Student: The target is NADPH-dependent FMN reductase from Bacillales: MVSFKRQIAAADGVLIITPEYNWSVPGVLKNALDWLSRVDKVLINKPVMTAGVSGGMMGTIRAQLHLRQILQSPGLSANVLPPAGNEVLINFASQKFDESGQLIDTATIDLLDQVIEQFVQWIHTHRER

The starting binder is a nanobody, numbered sequentially: EVQLVESGGGLVQAGGSLRLSCAASGSITSITSTRWYRQAPGKQRELVASIRFTGTIEYVDSVKGRFTISRDNAENTLYLQMNSLKPEDTAVYYCWDLDLGISIKEYWGQGTQVTVSS

In silico complex, binder last:
């Protein structure tokens, strides 16, 4: 866990990819964020991008809304890439990944490429201070 | 930890050519995005060319048709072939690499000077 905090502290940005369990983030992701909010609070002002993958139509939108709220809390206070034009909601996952787990859907790949480019610009203007 | 080292800069006549190299050392564990930037004296650093993680290549308009970005995965080296050089291309050129591993980390080289004489 100390090594994980050190990797986050040294990072220029963080990508959080979440499934949606019971309309929210997984309990394990919540626990990890709680740990990151204690003692050495490595996410404060850290550039963060959210994304999600689901088998259903909604692409984890509810989980990502909760995640954005969590990341705004005082112990986390991340610089999250704003959602307008930057939402990564990968739906119908069985159609978009091959049997090895590799992303094959070209529209999704192009979306990721665009949002990651916006995230790089976000990193350059919002470096952790 | 990745370390980036640029080479290939120098003094060249207008109309000439240079090939910049950026050698990456260390372990890159995931998809990367790579770029060349430049900064002329008294000016802001500007993007020159990029290879996105999808393989998409883009150039700033002022270098299109003259500059070619490429990557040699076997040698872990990024290149910028610069042809038909102009005095306006005079700058310090920096390579940049984005590691999309467990966390996102960007790396900058220290820069190589390119000077184009008229």
């Amino acid at each position: 866990m100390v090594s994980f905090k050190r990797q986050i502290a040294a990072a220029d940005g963080v990508l959080i990819i979440t499934p949606e369990y019971n309309w929210s983030v997984p309990g394990v992701l919540k626990n990890a964020l709680d740990w990151l909010s204690r003692v050495d609070k490595v996410l404060i002002n850290k550039p963060v991008m959210t994304a999600g993958v689901s088998g259903g139509m909604m692409g984890t939108i509810r989980a990502q809304l909760h995640l954005r709220q969590i990341l705004q809390s005082p112990g986390l206070s991340a610089n999250v890439l704003p959602p307008a034009g930057n939402e990564v909601l990968i739906n119908f996952a069985s159609q978009k990944f091959d049997e090895s787990g590799q992303l094959i859907d070209t529209a999704t790949i192009d979306l990721l490429d665009q949002v990651i480019e916006q995230f790089v610009q976000w990193i350059h203007t919002h470096r952790e201070r | 930890e990745v370390q980036l080292v640029e080479s290939g800069g120098g003094l060249v006549q207008a109309g000439g050519s240079l090939r910049l190299s950026c050698a990456a050392s260390g372990s890159i564990t995931s998809i990367t995005s790579t770029r060349w930037y430049r900064q002329a004296p008294g000016k802001q650093r500007e993007l020159v060319a990029s290879i996105r993680f999808t393989g998409t290549i883009e150039y700033v308009d002022s270098v299109k048709g003259r500059f070619t970005i490429s990557r040699d995965n076997a040698e872990n080296t990024l290149y910028l072939q610069m042809n038909s050089l102009k005095p306006e291309d005079t700058a310090v050129y920096y390579c940049w690499d984005l590691d999309l591993g467990i966390s996102i980390k960007e790396y900058w080289g220290q820069g190589t000077q390119v000077t184009v004489s008229s």

Tutor: All structures and binding outcomes here are computed predictions, not measurements.

Student: The first candidate changes the binder's Ser30 to Asn and Arg52 to Leu. Ser30 has no steady contact, while Arg52, in CDR2, lies against target Asp113 and Glu117, forming a salt bridge with Asp113. Would predicted binding get stronger?

Tutor: No, it would weaken, so the starting design remains the current lead. Asn30 makes no steady contact, and Leu52 touches only Asp113. Neighboring binder residues gain hydrogen bonds to that aspartate, but these apparently cannot replace the charge pair.

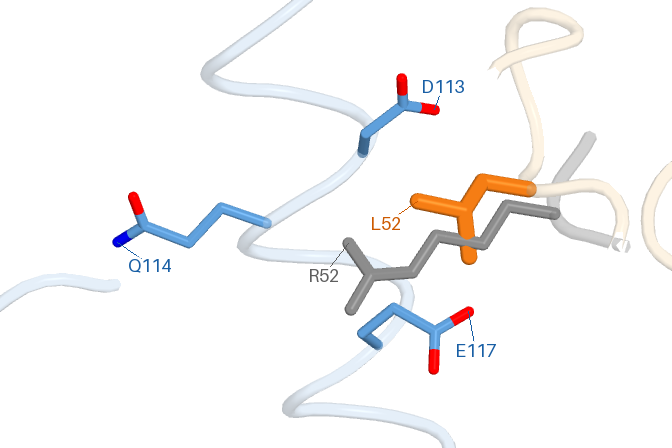
Arg52 to Leu near target Asp113 and Glu117, with the old side chain gray, the new one orange and target residues blue. Dashes in these pictures mark polar contacts in a single prediction; the text follows the consensus of the predictions, so the two can differ.

Student: Next come Phe53 to Tyr, Ser103 to Ile and Ile104 to Val. Phe53 rests on target Leu112, Asp113 and Ile116. In CDR3, Ser103 only grazes the target, while Ile104 pairs backbones with target Asp12 and Gly13 and touches Phe119. Is the predicted binder better or worse?

Tutor: Better, and it becomes the current lead. Tyr53 adds hydrogen bonds to the backbone of target Ile109 and Asp113. Ile103 settles against target Gln7, Ile8 and Ala11, Val104 keeps the pairing, and binder Ile102 now pairs with target Leu15. Fuller packing and a longer pairing along the target's strand plausibly help, though no single mutation can take the credit.

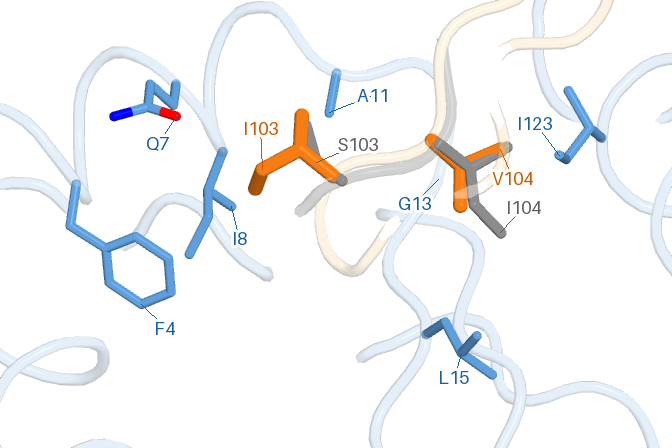
Ile104 to Val and Ser103 to Ile, with target Gln7, Ile8, Ala11 and Gly13.

Student: Take Ser33 to Ala with Thr54 to Ser. Ser33 has no steady contact, and Thr54 leans on target Asp113. Is this variant expected to bind less or more avidly?

Tutor: Far more avidly, so both mutations are carried forward. Ser54 hydrogen-bonds to Asp113 through both side chain and backbone, and binder Leu100 reaches target Phe119. Losing a methyl group may let CDR2 sit more snugly on the helix, although Ala33, still without contacts, could contribute indirectly.

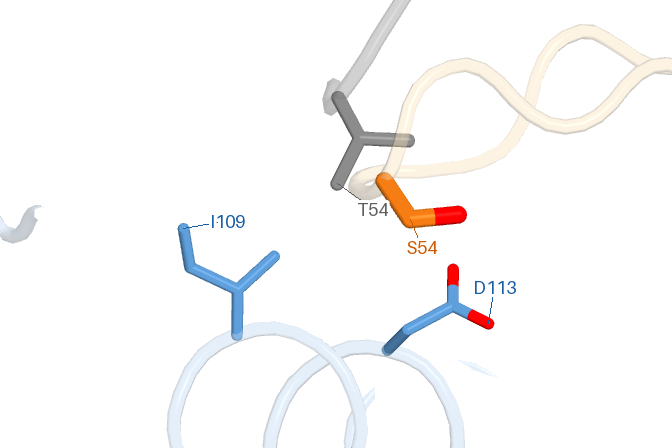
Thr54 to Ser beside target Ile109 and Asp113.

Student: Ser54 now holds target Asp113, and Ile102 pairs with target Leu15. With Ser54 to Tyr and Ile102 to Ala, would the modelled binder lose grip?

Tutor: Yes, its grip would loosen. Ala102 keeps the backbone bond, but Tyr54 abandons Asp113 for target Ile109 and Leu112, and binder Tyr53 loses its packing on all three. The two rings probably compete for one patch.

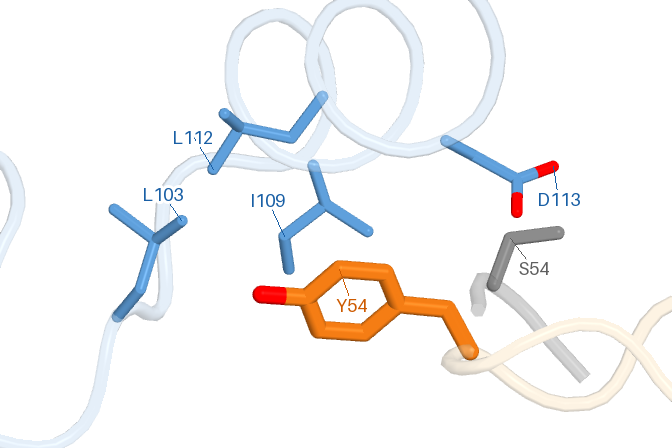
Ser54 to Tyr among target Ile109, Leu112 and Asp113.

Student: What about Arg52 to Gln, Gly101 to Tyr and Ile102 to Pro? Arg52 bridges to target Asp113, Gly101 brushes target Leu15, and Ile102 bonds to that leucine's backbone. Would predicted binding strengthen?

Tutor: No, it would weaken. Gln52 touches Asp113 without a salt bridge, Tyr101 finds no steady partner, and Pro102 loses the backbone bond. Glutamine lacks the charge and proline lacks an amide hydrogen, so either could be responsible.

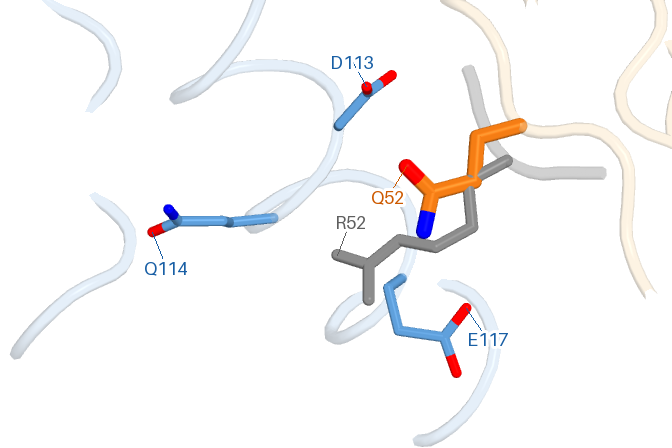
Arg52 to Gln near target Asp113 and Glu117.

Student: Tyr53 covers target Ile109, Leu112, Asp113 and Ile116, and Ile103 covers target Phe4, Gln7 and Ile8. Do Tyr53 to Trp and Ile103 to Asp make a better or worse binder in the predictions?

Tutor: A worse one. Trp53 covers the same residues but loses the backbone bond to Asp113, while Asp103 hardly reaches the target. A charged carboxylate likely suits that largely nonpolar patch poorly.

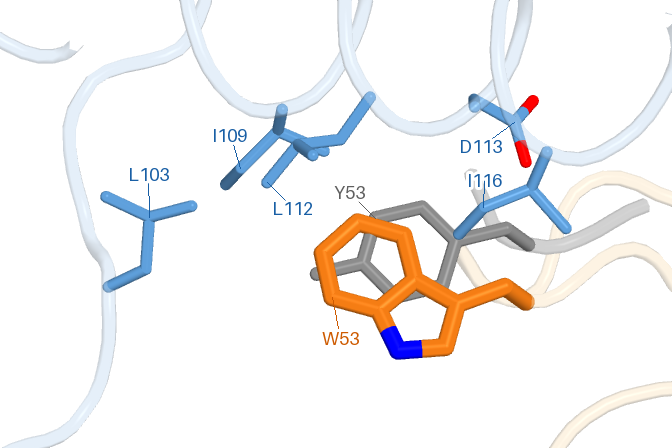
Tyr53 to Trp against target Ile109, Leu112, Asp113 and Ile116.

Student: Consider Thr32 to Tyr with Ile103 to Asn. Thr32 has no steady contact, and Ile103 sits on the target's first helix. Is the expected binding less or more avid?

Tutor: Less avid. Tyr32 gains no contact, and Asn103 hydrogen-bonds to target Gln7 but leaves Phe4 and Ile8. One polar bond seems a poor exchange for hydrophobic packing.

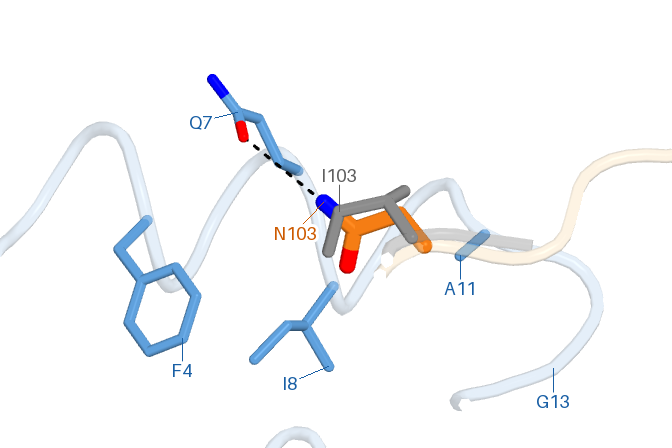
Ile103 to Asn near target Phe4, Gln7 and Ile8.

Student: Arg35 forms a salt bridge with target Glu117, and Trp96 lies on target Val120 and His124. Would Arg35 to Val with Trp96 to Ile loosen the predicted grip?

Tutor: Yes, greatly. No reliable binding arrangement emerges, so new contacts cannot be described. Removing both a charge pair and a broad aromatic surface may leave too little holding that helix.

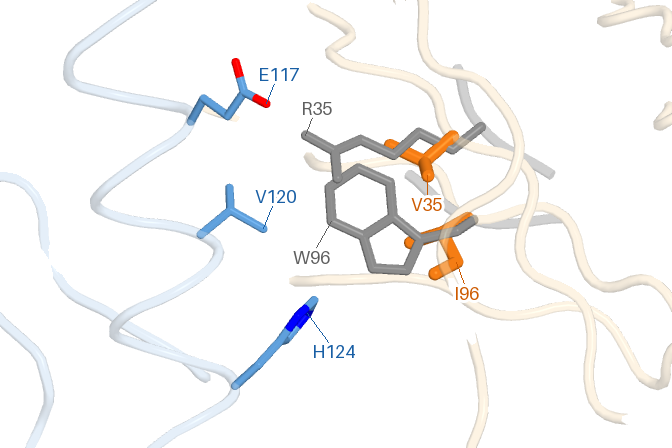
Trp96 to Ile and Arg35 to Val, with target Glu117, Val120 and His124.

Student: Now Arg35 to Tyr, Tyr53 to Phe and Lys105 to Tyr. Arg35 bridges to target Glu117, Tyr53 covers the helix around target Leu112, and Lys105 bridges to target Asp12 while bonding to Ala10's backbone. Would computed binding get stronger?

Tutor: No, it would be much weaker. Tyr35 hydrogen-bonds to Glu117, Phe53 covers less of the helix, and Tyr105 lies on target Ala10 and Ala11, bonding to Gln7's backbone. Two salt bridges disappear, and neutral replacements probably cannot compensate.

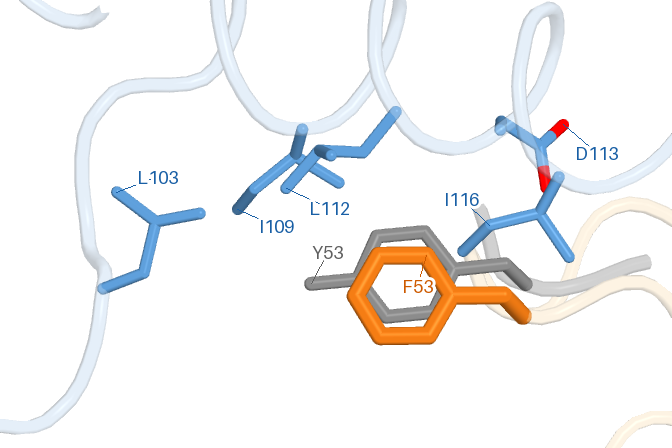
Tyr53 to Phe beside target Ile109, Leu112, Asp113 and Ile116.

Student: Ser54 bonds to target Asp113, while Val104 pairs with the target's strand and nestles against Gly13, Val14, Leu15 and Phe119. Are Ser54 to Ile and Val104 to Asn predicted to make a better or worse binder?

Tutor: Far worse, with no trustworthy complex to inspect. Isoleucine has no hydroxyl to offer Asp113, and asparagine brings a polar amide to a greasy site. Either mismatch might explain it.

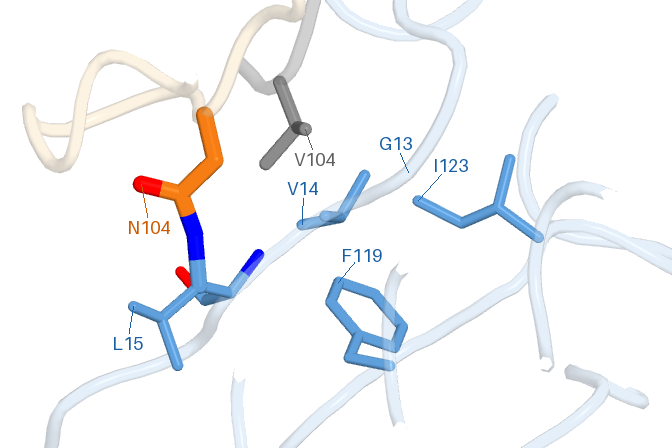
Val104 to Asn near target Val14, Leu15 and Phe119.

Student: Suppose we combine Gly101 to Leu with Val104 to Ala. Gly101 skims target Leu15, and Val104 fills that greasy site. Less or more avid, as modelled?

Tutor: Much less avid. Leu101 has no steady contact. Ala104 retains the backbone pairing but no longer reaches target Val14, Leu15 or Phe119. Pairing alone seems insufficient, though replacing the flexible glycine may also strain the loop.

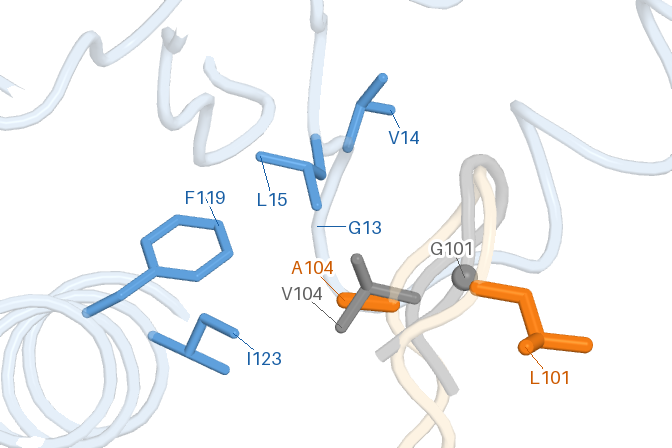
Val104 to Ala and Gly101 to Leu, with target Gly13, Val14, Leu15 and Phe119.

Student: Ser54 bonds to target Asp113, and Leu98 touches target Ile123. With Ser54 to Arg and Leu98 to Tyr, is the binder expected to lose grip?

Tutor: Yes, severely, and its placement becomes uncertain. Arginine beside an aspartate sounds attractive, but both replacements are bulkier and may simply not fit.

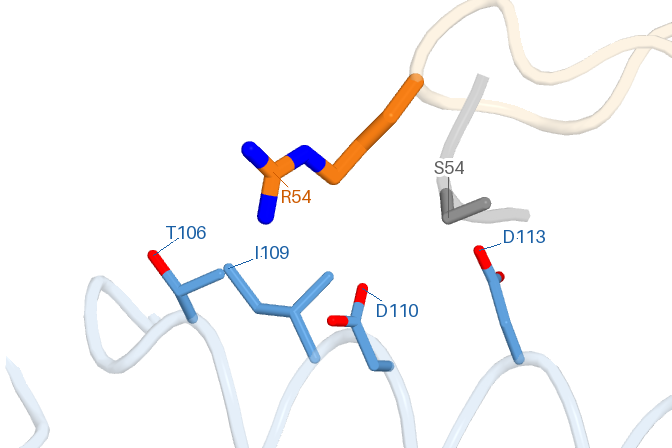
Ser54 to Arg near target Ile109, Asp110 and Asp113.

Student: Arg35 bridges to target Glu117, and Gly101 just brushes target Leu15. Would Arg35 to Gly with Gly101 to Arg strengthen predicted binding?

Tutor: No, it would weaken. Gly35 loses contact, Arg101 only brushes Leu15, and binder Arg52 also loses its bridge to target Asp113. Net charge is unchanged, which suggests that where the charge sits matters.

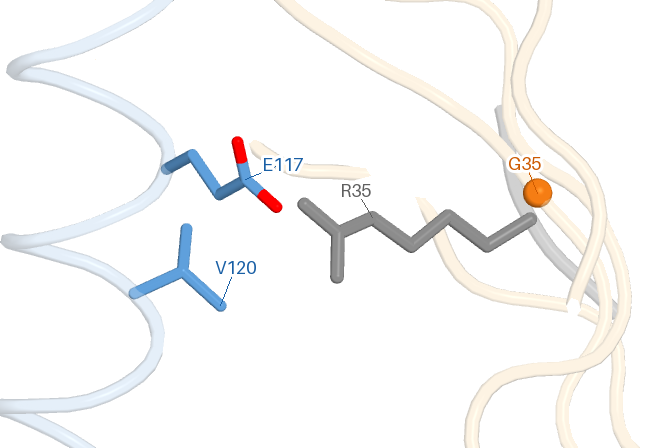
Arg35 to Gly near target Glu117 and Val120.

Student: Ile103 rests on target Phe4, Gln7 and Ile8, and Lys105 bridges to target Asp12. Do Ile103 to Gly and Lys105 to Arg give a better or worse modelled binder?

Tutor: A much worse one. Gly103 scarcely touches anything, and Arg105 keeps a bond to target Ala10's backbone but misses Asp12. Binder Ile102 loses its strand pairing, and Leu100 slips off target Ile116 and Phe119. The loop may depend on an anchoring side chain at 103.

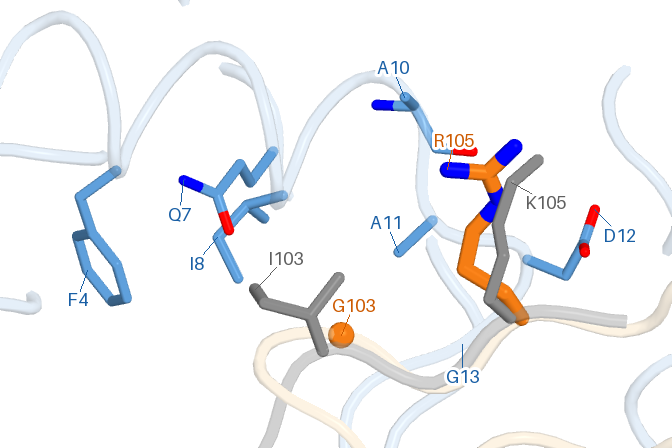
Ile103 to Gly and Lys105 to Arg, with target Phe4, Gln7, Ile8, Ala10 and Asp12.

Student: Take Arg52 to Gly and Ile102 to Val, where Arg52 bridges to target Asp113 and Ile102 pairs with target Leu15. Is predicted binding less or more avid?

Tutor: Less avid. Val102 preserves the backbone bond, while Gly52 hardly meets Asp113. As with leucine and glutamine at 52, the missing salt bridge is the likely cost.

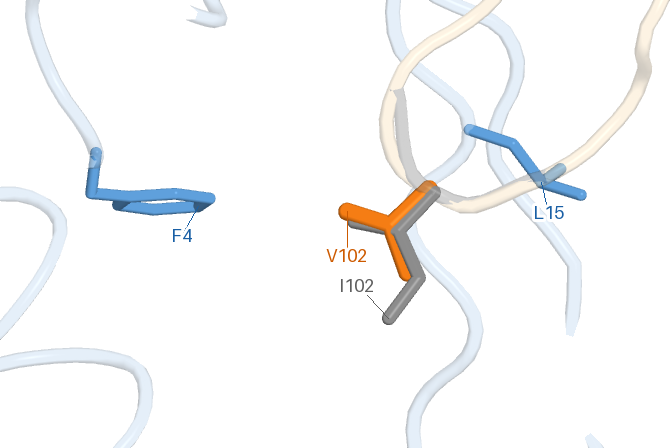
Ile102 to Val near target Phe4 and Leu15.

Student: Asp99 has no steady contact, and Ile102 holds target Leu15 through its backbone. With Asp99 to Ala and Ile102 to Ala, would the computed grip loosen?

Tutor: No, it would tighten, making this the current lead. Ala99 has no steady contact either, Ala102 keeps the backbone bond, and binder Leu100 now also lies against Leu15. The loop may settle better, though the contacts explain little. Ala102 also appeared in the weaker Tyr54 candidate, which points to the tyrosine as the problem there.

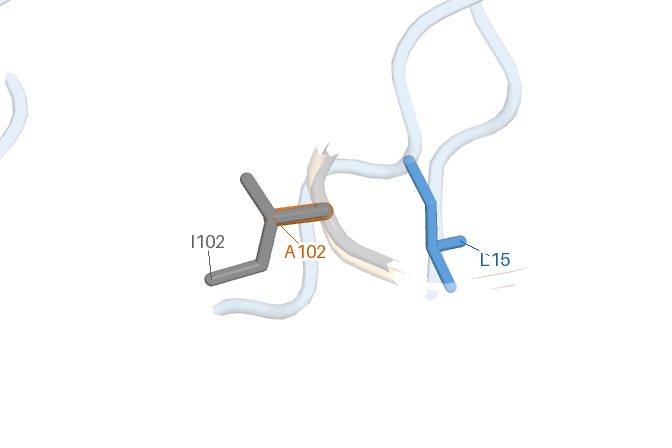
Ile102 to Ala beside target Leu15.

Student: What about Tyr53 to Phe, Ser54 to His and Leu98 to Gly? Tyr53 spans target Ile109 to Ile116, Ser54 bonds to Asp113, and Leu98 now only grazes target Ile116 and Val120. Would predicted binding get stronger?

Tutor: No, it would weaken sharply. Phe53 loses Ile109, His54 trades the Asp113 bonds for a contact with Ile109, and Gly98 has no steady contact. Binder Leu100 also loses its packing, so CDR2 and CDR3 both appear disturbed.

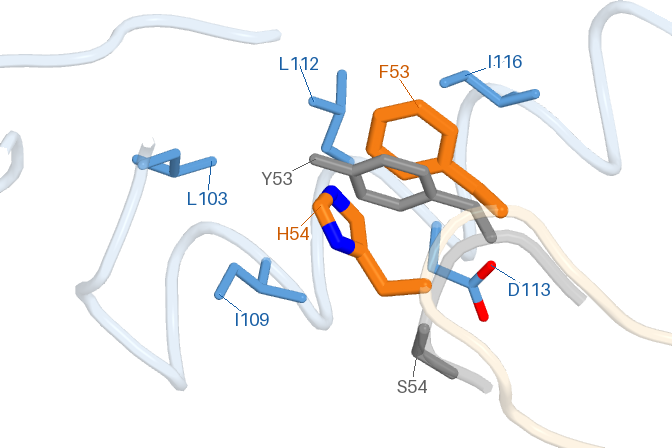
Tyr53 to Phe and Ser54 to His, with target Ile109, Leu112, Asp113 and Ile116.

Student: Arg35 bridges to target Glu117, Trp96 rests on target Val120, and Leu100 touches target Leu15, Ile116 and Phe119. Do Arg35 to Asn, Trp96 to Glu and Leu100 to Val predict a better or worse binder?

Tutor: Far worse, without a dependable bound arrangement. The mutations remove a positive charge, bring an acid to a nonpolar contact and shorten a hydrophobic side chain, so all three could contribute.

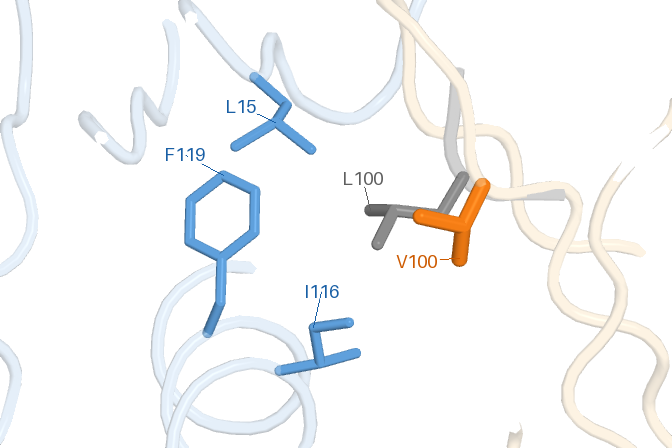
Leu100 to Val near target Leu15, Ile116 and Phe119.

Student: Which design comes out best overall?

Tutor: The one carrying Ser33 to Ala, Phe53 to Tyr, Thr54 to Ser, Asp99 to Ala, Ile102 to Ala, Ser103 to Ile and Ile104 to Val. It has a confidently modelled interface and is predicted to bind far better than the start: EVQLVESGGGLVQAGGSLRLSCAASGSITSITATRWYRQAPGKQRELVASIRYSGTIEYVDSVKGRFTISRDNAENTLYLQMNSLKPEDTAVYYCWDLALGAIVKEYWGQGTQVTVSS

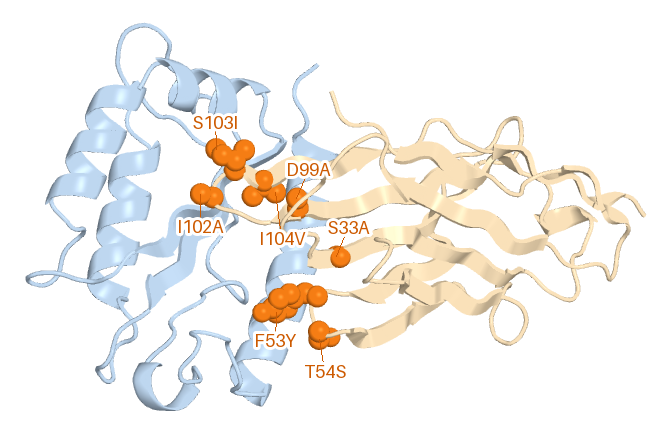
The whole final complex, with the target pale blue, the binder pale orange and side chains that differ from the start as orange spheres.

Student: What does this target want from a binder?

Tutor: Along the target's acidic helix, the predictions favor arginines at binder positions 35 and 52 for Glu117 and Asp113, tyrosine at 53 over Ile109, Leu112 and Ile116, a small hydrogen-bonding serine at 54, and tryptophan at 96 on Val120.

In CDR3, they favor backbone pairing from positions 102 and 104 to the target's strand, with alanine sufficient at 102. Hydrophobic Leu100, Ile103 and Val104 pack around that pairing, and Lys105 meets target Asp12. Binder Glu106, never varied, holds target His124 and Arg127.

They disfavor losing those positive charges, bulk at 54, proline at 102, large residues at 101, and polar or tiny side chains at 103 and 104. Because every candidate combines mutations, each of these preferences remains an inference.